# Design review: a minibinder for a TNase-like domain-containing protein from Entomomonas

Target sequence: MLNIFFCMILSVNNGGSLVANCRPENKYIKQEFNNITLMVADIDAPFNNQLYAEESKQNLTKLCLNKEAEVEVHLYNNQFIFGAVSCENKDVAKFQVASGMAKVSENSKFNDNIDSLLEYEQKAQNQKVGIWKNITPK

Starting binder: MSKEERLYYEKQAVKYAVNEAKSLVEKNKETLSKEELLEILRKKYDELMEIFKDNPEIQKLIEKLVKKAMKEVKNS

Modelled complex:
């Protein structure tokens, strides 16, 4: 059975990481999480002073901030929740990759939708959007 | 979830967690000493090693990633 959490998004750290208050859908899981780091599986977003880090962060902020997200949890502990995140019924990994705001993680192979994510990444590369913009002097 | 699948996700989560510590280092690199910056990374190392105390393969990845990050601080 899939492990689903509902998370109210409090802030966005970067284009793949958020802060949230989360509760399990399964009422037999008694633990709730406050101000927990929520990490989006299968993508690598630019962060820190990397090029497009702020644009990637703002793209995720517009989608998720102050919204309730649905999370298919892969891992959790007292420090973080890691899984597939949806905001506004949109898959966050797909949203960030399709807009060129994140890359598909290396060695992603256990996501049932990995072929779709790779297709969206290729389209973003071909359209030269986000991190794929080529503004290199000749 | 298979053992292989869980390990795969654990590796991604460790990378995220180390990147969070690197972000904190970068944010503070103009205001903290090198020793203080290295302490941020050491605290993250200790935190992750406790979380993954029963997983030697993940412990090796934590060590590799944190050691690399520390070397970058020392060389900056």
């Amino acid at each position: 059975m899939l492990n689903i959490f509902f998370c109210m998004i409090l802030s966005v750290n970067n284009g793949g990481s958020l802060v949230a208050n989360c509760r399990p859908e399964n009422k037999y899981i008694k633990q709730e999480f406050n101000n927990i780091t929520l990490m989006v599986a299968d993508i690598d977003a630019p962060f820190n002073n990397q090029l497009y880090a702020e644009e990637s962060k703002q793209n995720l902020t517009k989608l998720c901030l102050n919204k309730e997200a649905e999370v298919e949890v892969h891992l959790y502990n007292n420090q973080f929740i890691f899984g597939a995140v949806s905001c506004e019924n949109k898959d966050v990994a797909k949203f960030q990759v399709a807009s060129g705001m994140a890359k598909v993680s290396e060695n992603s192979k256990f996501n049932d939708n990995i072929d779709s994510l790779l297709e969206y990444e290729q389209k973003a590369q071909n359209q030269k959007v986000g991190i794929w913009k080529n503004i290199t002097p000749k | 979830m298979s053992k292989e699948e869980r390990l795969y996700y654990e590796k991604q989560a460790v990378k995220y967690a180390v990147n969070e510590a690197k972000s904190l280092v970068e944010k503070n690199k103009e205001t903290l000493s090198k020793e203080e910056l290295l302490e941020i990374l050491r605290k993250k190392y200790d935190e992750l090693m406790e979380i993954f105390k029963d997983n030697p393969e993940i412990q090796k990845l934590i060590e590799k990633l944190v050691k690399k990050a520390m070397k970058e601080v020392k060389n900056s």

All structures and binding effects described here were predicted by a model, and experiments might show something different.

## The first helix and the target's strands and loops

The first variant, A13L, was computed to be strongly unfavorable relative to the starting design. Ala13, in the binder's first helix, had rested against the target's strand residues Phe80 and Phe82. Leucine found no lasting contact and the binder adopted another pose, which suggested that these rings left room for only a small side chain.

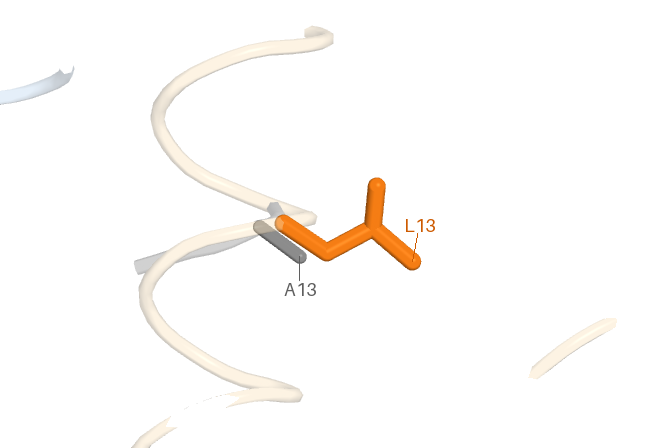
A13L, with the old binder laid onto the new pose, the old side chain in gray and the new in orange; target residues, blue in close-ups, are too distant to appear here. Throughout, dashed lines are the polar contacts of just the one model drawn; some don't hold up in repeat predictions, and the text doesn't count them.

With S23M, the modelled interface deteriorated sharply. The binder's Ser23, farther along the same helix, had hydrogen-bonded to Asn48 in a target loop. With methionine the binder could not be placed reliably, perhaps because a long nonpolar chain was a poor replacement for that hydroxyl.

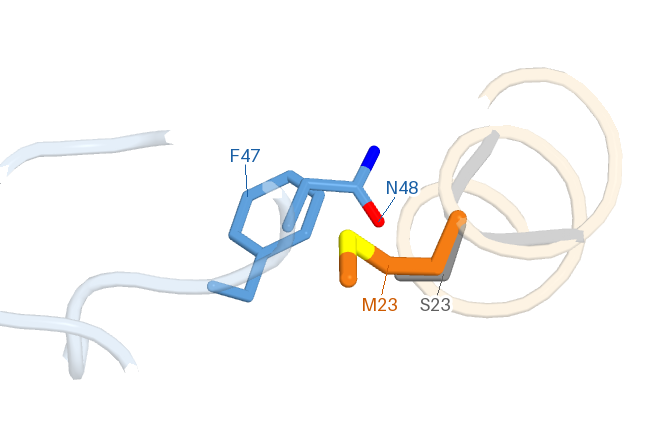
S23M, laid onto the earlier pose, beside target Phe47 and Asn48.

Together, Q12F and E47D were expected to reduce affinity greatly. The binder's Gln12 had hydrogen-bonded to the backbone and side chain of target Asp42 and leaned on Phe82, whereas phenylalanine touched only target Asn107. In the binder's second helix, Asp47 preserved the contact with target Gln79. Losing the glutamine amide therefore seemed the likelier cause, although neither substitution was tested alone.

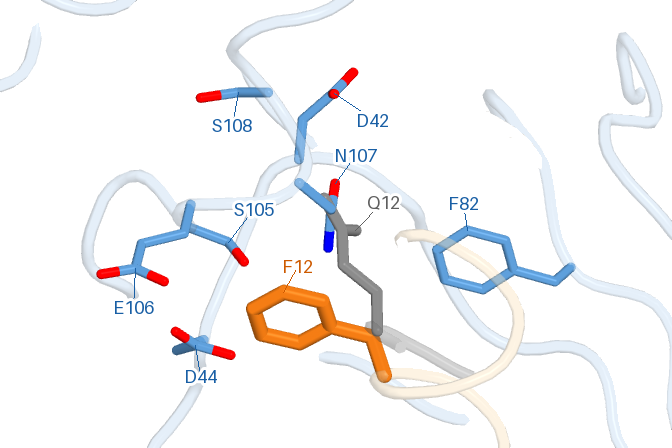
Q12F among target residues including Asp42, Phe82 and Asn107.

Y8W was computed to be highly unfavorable. The binder's Tyr8 had hydrogen-bonded to target Asp42 and Ser108 while lying against Asn107, Ser108 and Phe110. Tryptophan still touched Ser108 and Phe110 but lost the hydrogen bonds, suggesting that a well-placed polar group mattered more here than a larger ring.

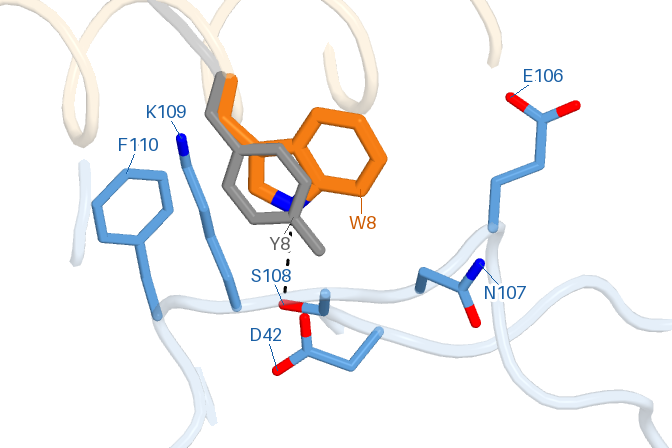
Y8W with target Asp42, Asn107, Ser108 and Phe110.

The modelled interface deteriorated markedly with E5I, near the start of the first helix. Isoleucine lay against target Phe110, as glutamate had, while the neighboring binder residue Arg6 lost contact with target Leu75. So small a change in contacts did not explain the size of the effect.

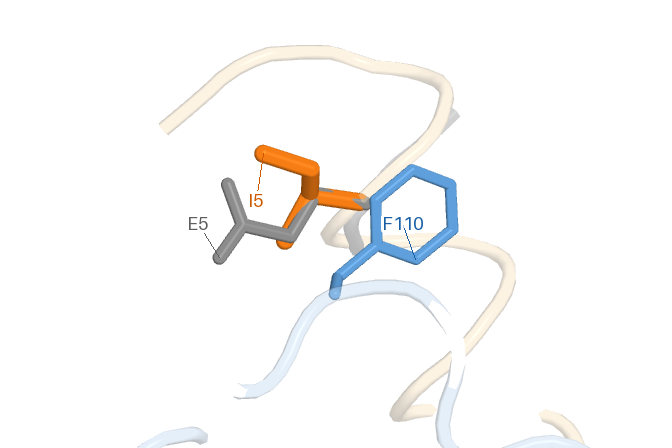
E5I next to target Phe110.

Pairing Y8W with Y9L was expected to reduce affinity severely. The binder's Tyr9 had covered target His74, Leu75 and Phe82, but leucine held no consistent contact. The pose changed, and the binder's Trp8 ended up against target Met39, away from the tyrosine's former partners. Since Y8W was already damaging alone, the leucine's share remained unclear.

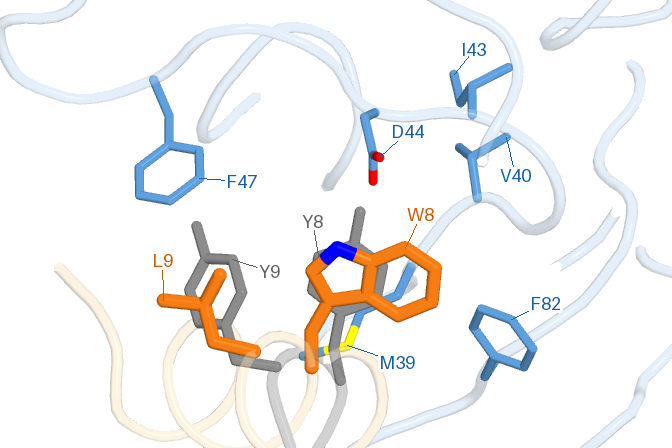
Y8W and Y9L, with the old binder laid onto the new pose, near target Met39, Phe47 and Phe82.

A variant carrying Y8H, Q12L and E47A was computed to be very unfavorable. The binder's His8 hydrogen-bonded to the backbone of target Asn107, while its Leu12 and Ala47 still met target Phe82 and Gln79, respectively. Neither position 8 nor position 12 bonded to target Asp42 any longer, a plausible cost. The binder's Lys15 and Tyr16 gained polar contacts with target Asp44, but Tyr16 lost its hold on target Val40.

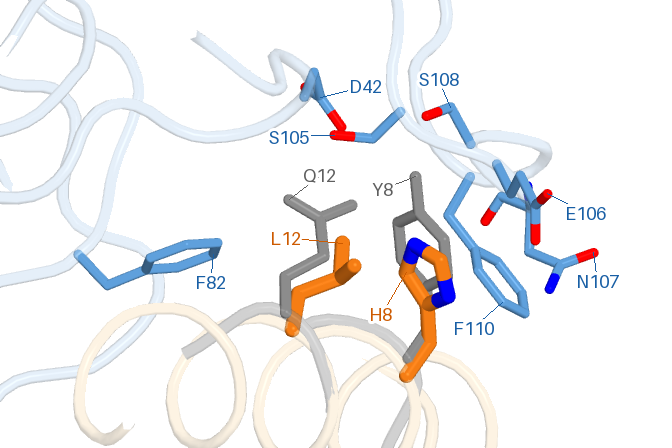
Y8H and Q12L with target Asp42, Phe82, Asn107 and Phe110.

Y9K alone made the modelled interface deteriorate steeply. The binder's Tyr9 had spread its ring over target His74, Leu75 and Phe82, and with lysine no dependable pose emerged. A flexible, charged side chain probably suited this largely nonpolar patch poorly.

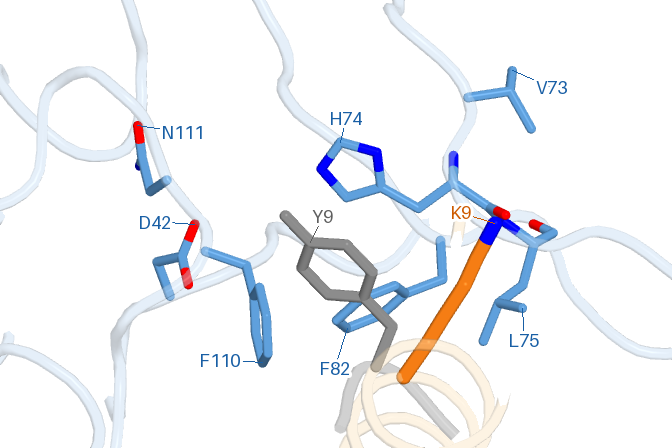
Y9K, laid onto the earlier pose, facing target His74, Leu75 and Phe82.

The combination of Y9H, E10L and Q12I was expected to reduce affinity substantially. It altered the binder's Tyr9 and Glu10, which both touched target Leu75, and removed the amide that bonded to target Asp42. The resulting pose was too uncertain to interpret, and no single substitution could be blamed.

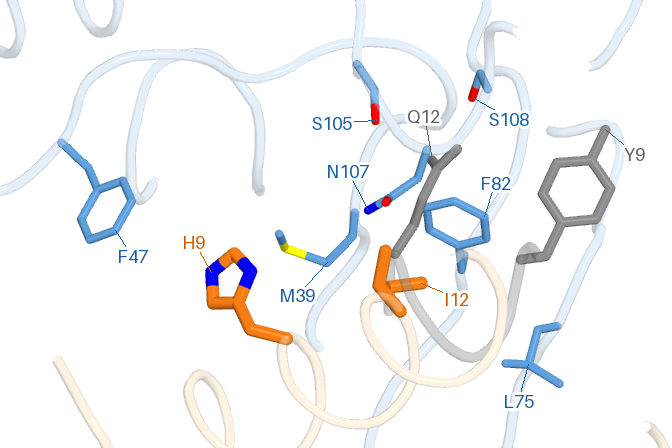
Q12I and Y9H with target residues including Leu75, Phe82 and Asn107.

A13E with Y16F was computed to be strongly unfavorable. The binder's Tyr16 had hydrogen-bonded to the target backbone at Gly16, Val40 and Ile43, using a hydroxyl that phenylalanine lacks. No trustworthy pose was found, but a large charged residue at binder position 13, facing target Phe80 and Phe82, offered an explanation consistent with A13L.

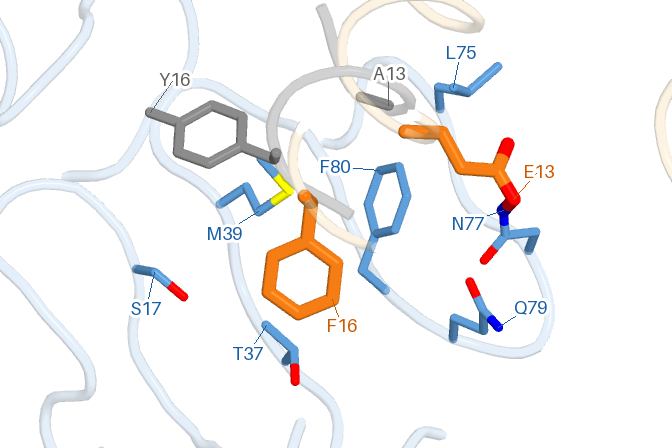
Y16F and A13E with target residues including Met39, Leu75 and Phe80.

When E5K, Q12K and E47I were combined, the modelled interface deteriorated greatly. The original binder residues had engaged target Phe110, Asp42 and Gln79, respectively, and the variant had no well-defined placement. Loss of the glutamine's hydrogen bonds or the shift toward positive charge might have contributed. The starting design was still the running best.

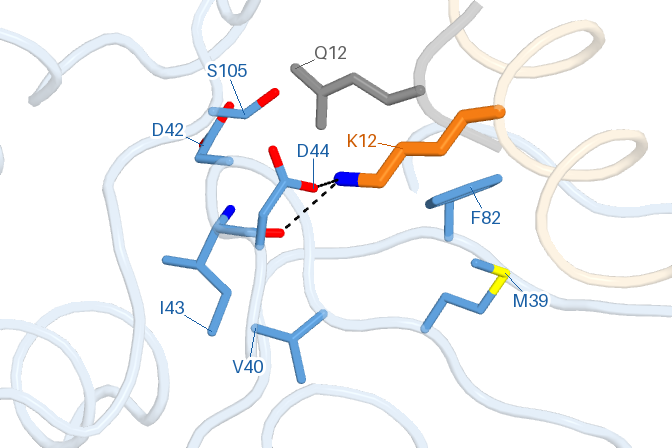
Q12K near target Asp42, Asp44 and Phe82.

## The first helix along target Met39, Asn107 and Asn13

Y16I was expected to enhance affinity and became the running best. The binder's Ile16 kept contact with target Met39 and Phe82 but gave up the tyrosine's backbone hydrogen bonds and its packing against target Gly16 and Val40. The contacts alone did not explain the gain. Possibly a compact hydrophobic side chain fitted against the strands more easily than a long aromatic one.

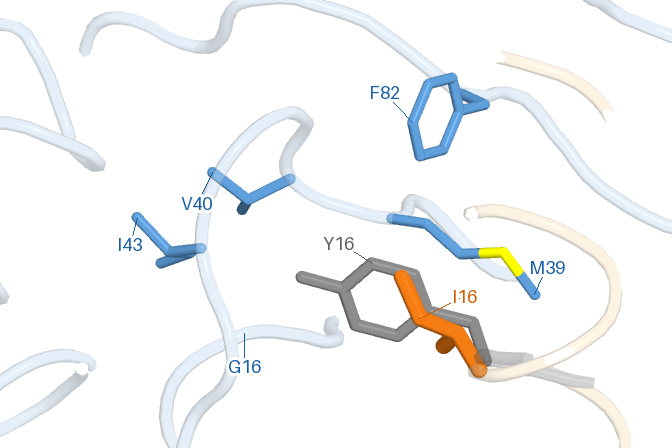
Y16I with target Gly16, Met39, Val40, Ile43 and Phe82.

On that background, I16F, N19Y and K22H were together computed to be highly unfavorable. The binder's Phe16 still touched target Met39 and Phe82, and its Tyr19 met target Phe47 as asparagine had. Binder position 22 lost a faint contact with target Asn48, and the binder's Glu26 let go of target Asn49. The added rings may have pushed the helix off this loop, though their effects were not separated.

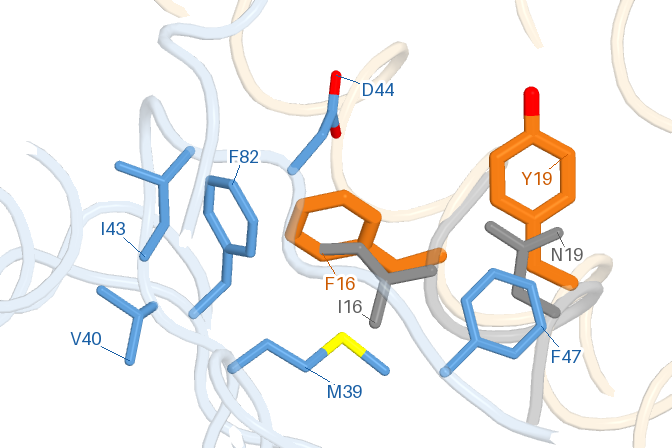
I16F and N19Y beside target Met39, Phe47 and Phe82.

With Y8S, Y9H and K22R, the modelled interface improved, and all three joined Y16I in the running best. The binder's Ser8 kept a hydrogen bond to the backbone of target Asn107, which Tyr8 had made in the Y16I design, and exchanged contacts with target Ser108 and Phe110 for a hydrogen bond to Asn111. The binder's His9 still covered target His74, Leu75 and Phe82, while its Arg22 brushed target Phe47 and Asn48.

The gain came even though the binder's Ile16 and Glu26 lost target Phe82 and Asn49, respectively, and its Glu5 approached the like-charged target Asp112. Smaller residues that retained a hydroxyl and a ring may have seated the helix better, but the credit belonged to the set.

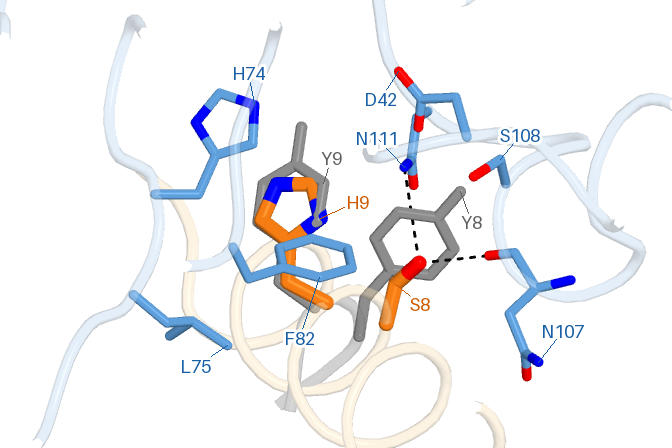
Y9H and Y8S with target His74, Leu75, Phe82, Asn107 and Asn111.

Adding A17S and E20L was computed to be favorable, and both were carried forward. The binder's Ser17 only grazed target Met39, as alanine had. Its Glu20 had scarcely reached target Thr37, whereas Leu20 settled against the target's strand residues Asn13 and Ser17. The binder's Glu26 also regained its hydrogen bond to target Asn49. Trading a poorly engaged charge for packing was a plausible reason, although E20L was never tested alone.

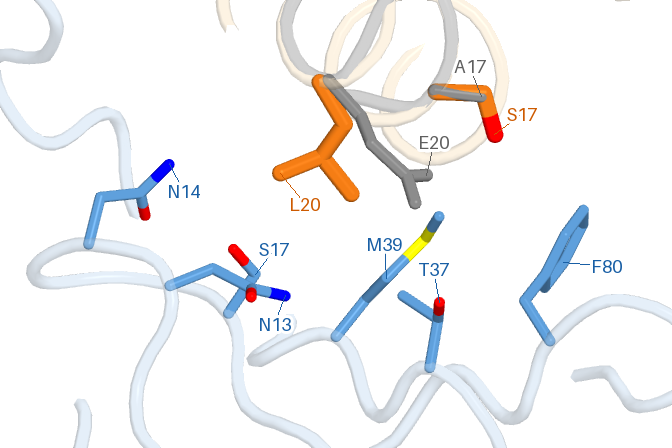
E20L and A17S facing target Asn13, Ser17, Thr37 and Met39.

## The surface around target Phe82

H9V with I51S was expected to reduce affinity relative to the new running best. The binder's Val9 kept the histidine's partners, but Ser51 in the second helix only skimmed target Asn77 and Gln79, where isoleucine had packed. The binder's Arg6 and Glu10 lost target Leu75, which its Phe52 picked up, and its Ser8 no longer bonded to target Asn111. Shrinking either side chain may have loosened the fit along the strands.

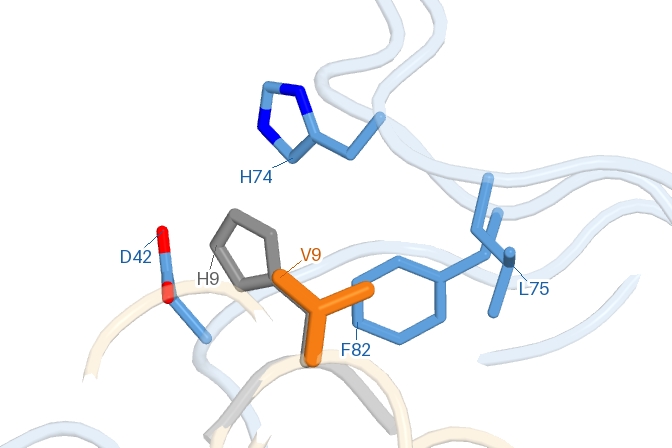
H9V with target Asp42, His74, Leu75 and Phe82.

The modelled interface deteriorated sharply under Q12L and L20F. In the running best, the binder's Gln12 hydrogen-bonded to target Ser108 and the Asp42 backbone, which a leucine side chain cannot do. Phenylalanine might also have crowded target Asn13 and Ser17, but without a reliable pose neither explanation could be checked.

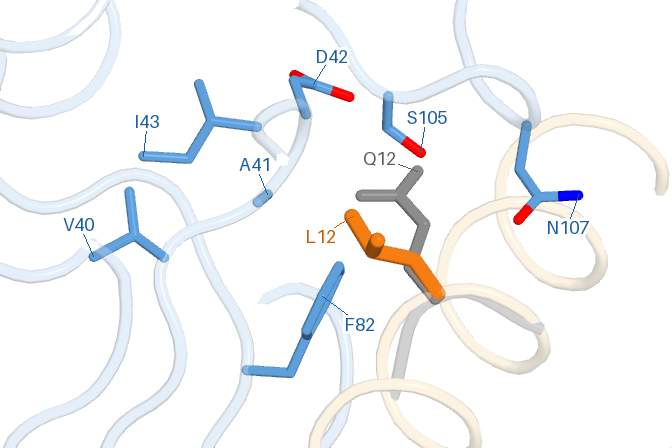
Q12L, laid onto the earlier pose, near target Asp42, Phe82, Ser105 and Asn107.

Q12S, A13M and S17G were jointly computed to be very unfavorable, and the binder's placement became uncertain. Serine was probably too short to reproduce the glutamine's hydrogen bonds, and methionine put bulk where alanine had fitted against target Phe80 and Phe82. Glycine could also have destabilized the helix. None of these substitutions was kept.

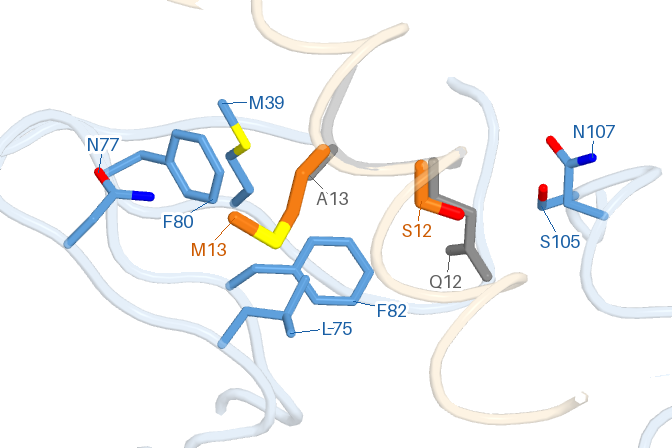
Q12S and A13M, laid onto the earlier pose, with target Phe80, Phe82, Ser105 and Asn107.

## What the target wants from a binder

The best design overall carried Y8S, Y9H, Y16I, A17S, E20L and K22R. Its modelled interface improved greatly on the starting one and was predicted with confidence.

Final binder: MSKEERLSHEKQAVKISVNLARSLVEKNKETLSKEELLEILRKKYDELMEIFKDNPEIQKLIEKLVKKAMKEVKNS

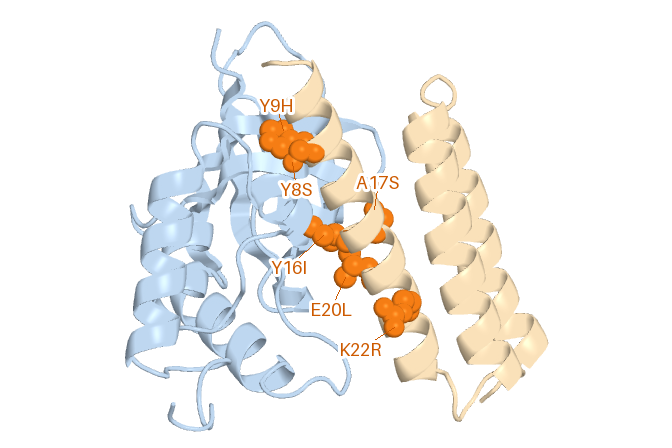
The whole final complex, with the target in pale blue, the binder in pale orange and side chains that differ from the start as orange spheres.

The predictions favored an interface carried by the binder's first helix and centered on Gln12 and Ala13. Glutamine supplied hydrogen bonds to target Asp42 and Ser108, and alanine fitted against target Phe80 and Phe82. Every variant that changed either fared far worse, although Gln12 was only ever replaced alongside other residues.

Around that center, the favored binder had a small hydrogen-bonding residue at position 8, a ring at 9 over target His74, Leu75 and Phe82, and aliphatic side chains at 16 and 20, facing target Met39 and Asn13, respectively. Among these gains, only isoleucine at 16 was isolated. The binder's Ser23 and Glu26 provided polar links to target Asn48 and Asn49, while Glu47, Ile51 and Phe52 in its second helix lay along target Asn77, Gln79 and Phe80.

The predictions argued against enlarging binder position 13 and against isoleucine at 5, tryptophan at 8, lysine at 9 or methionine at 23. Placing rings at 16, 19 and 22 together was also disfavored. Overall, they favored compact side chains against the target's strands, with hydrogen-bonding groups retained toward its loops.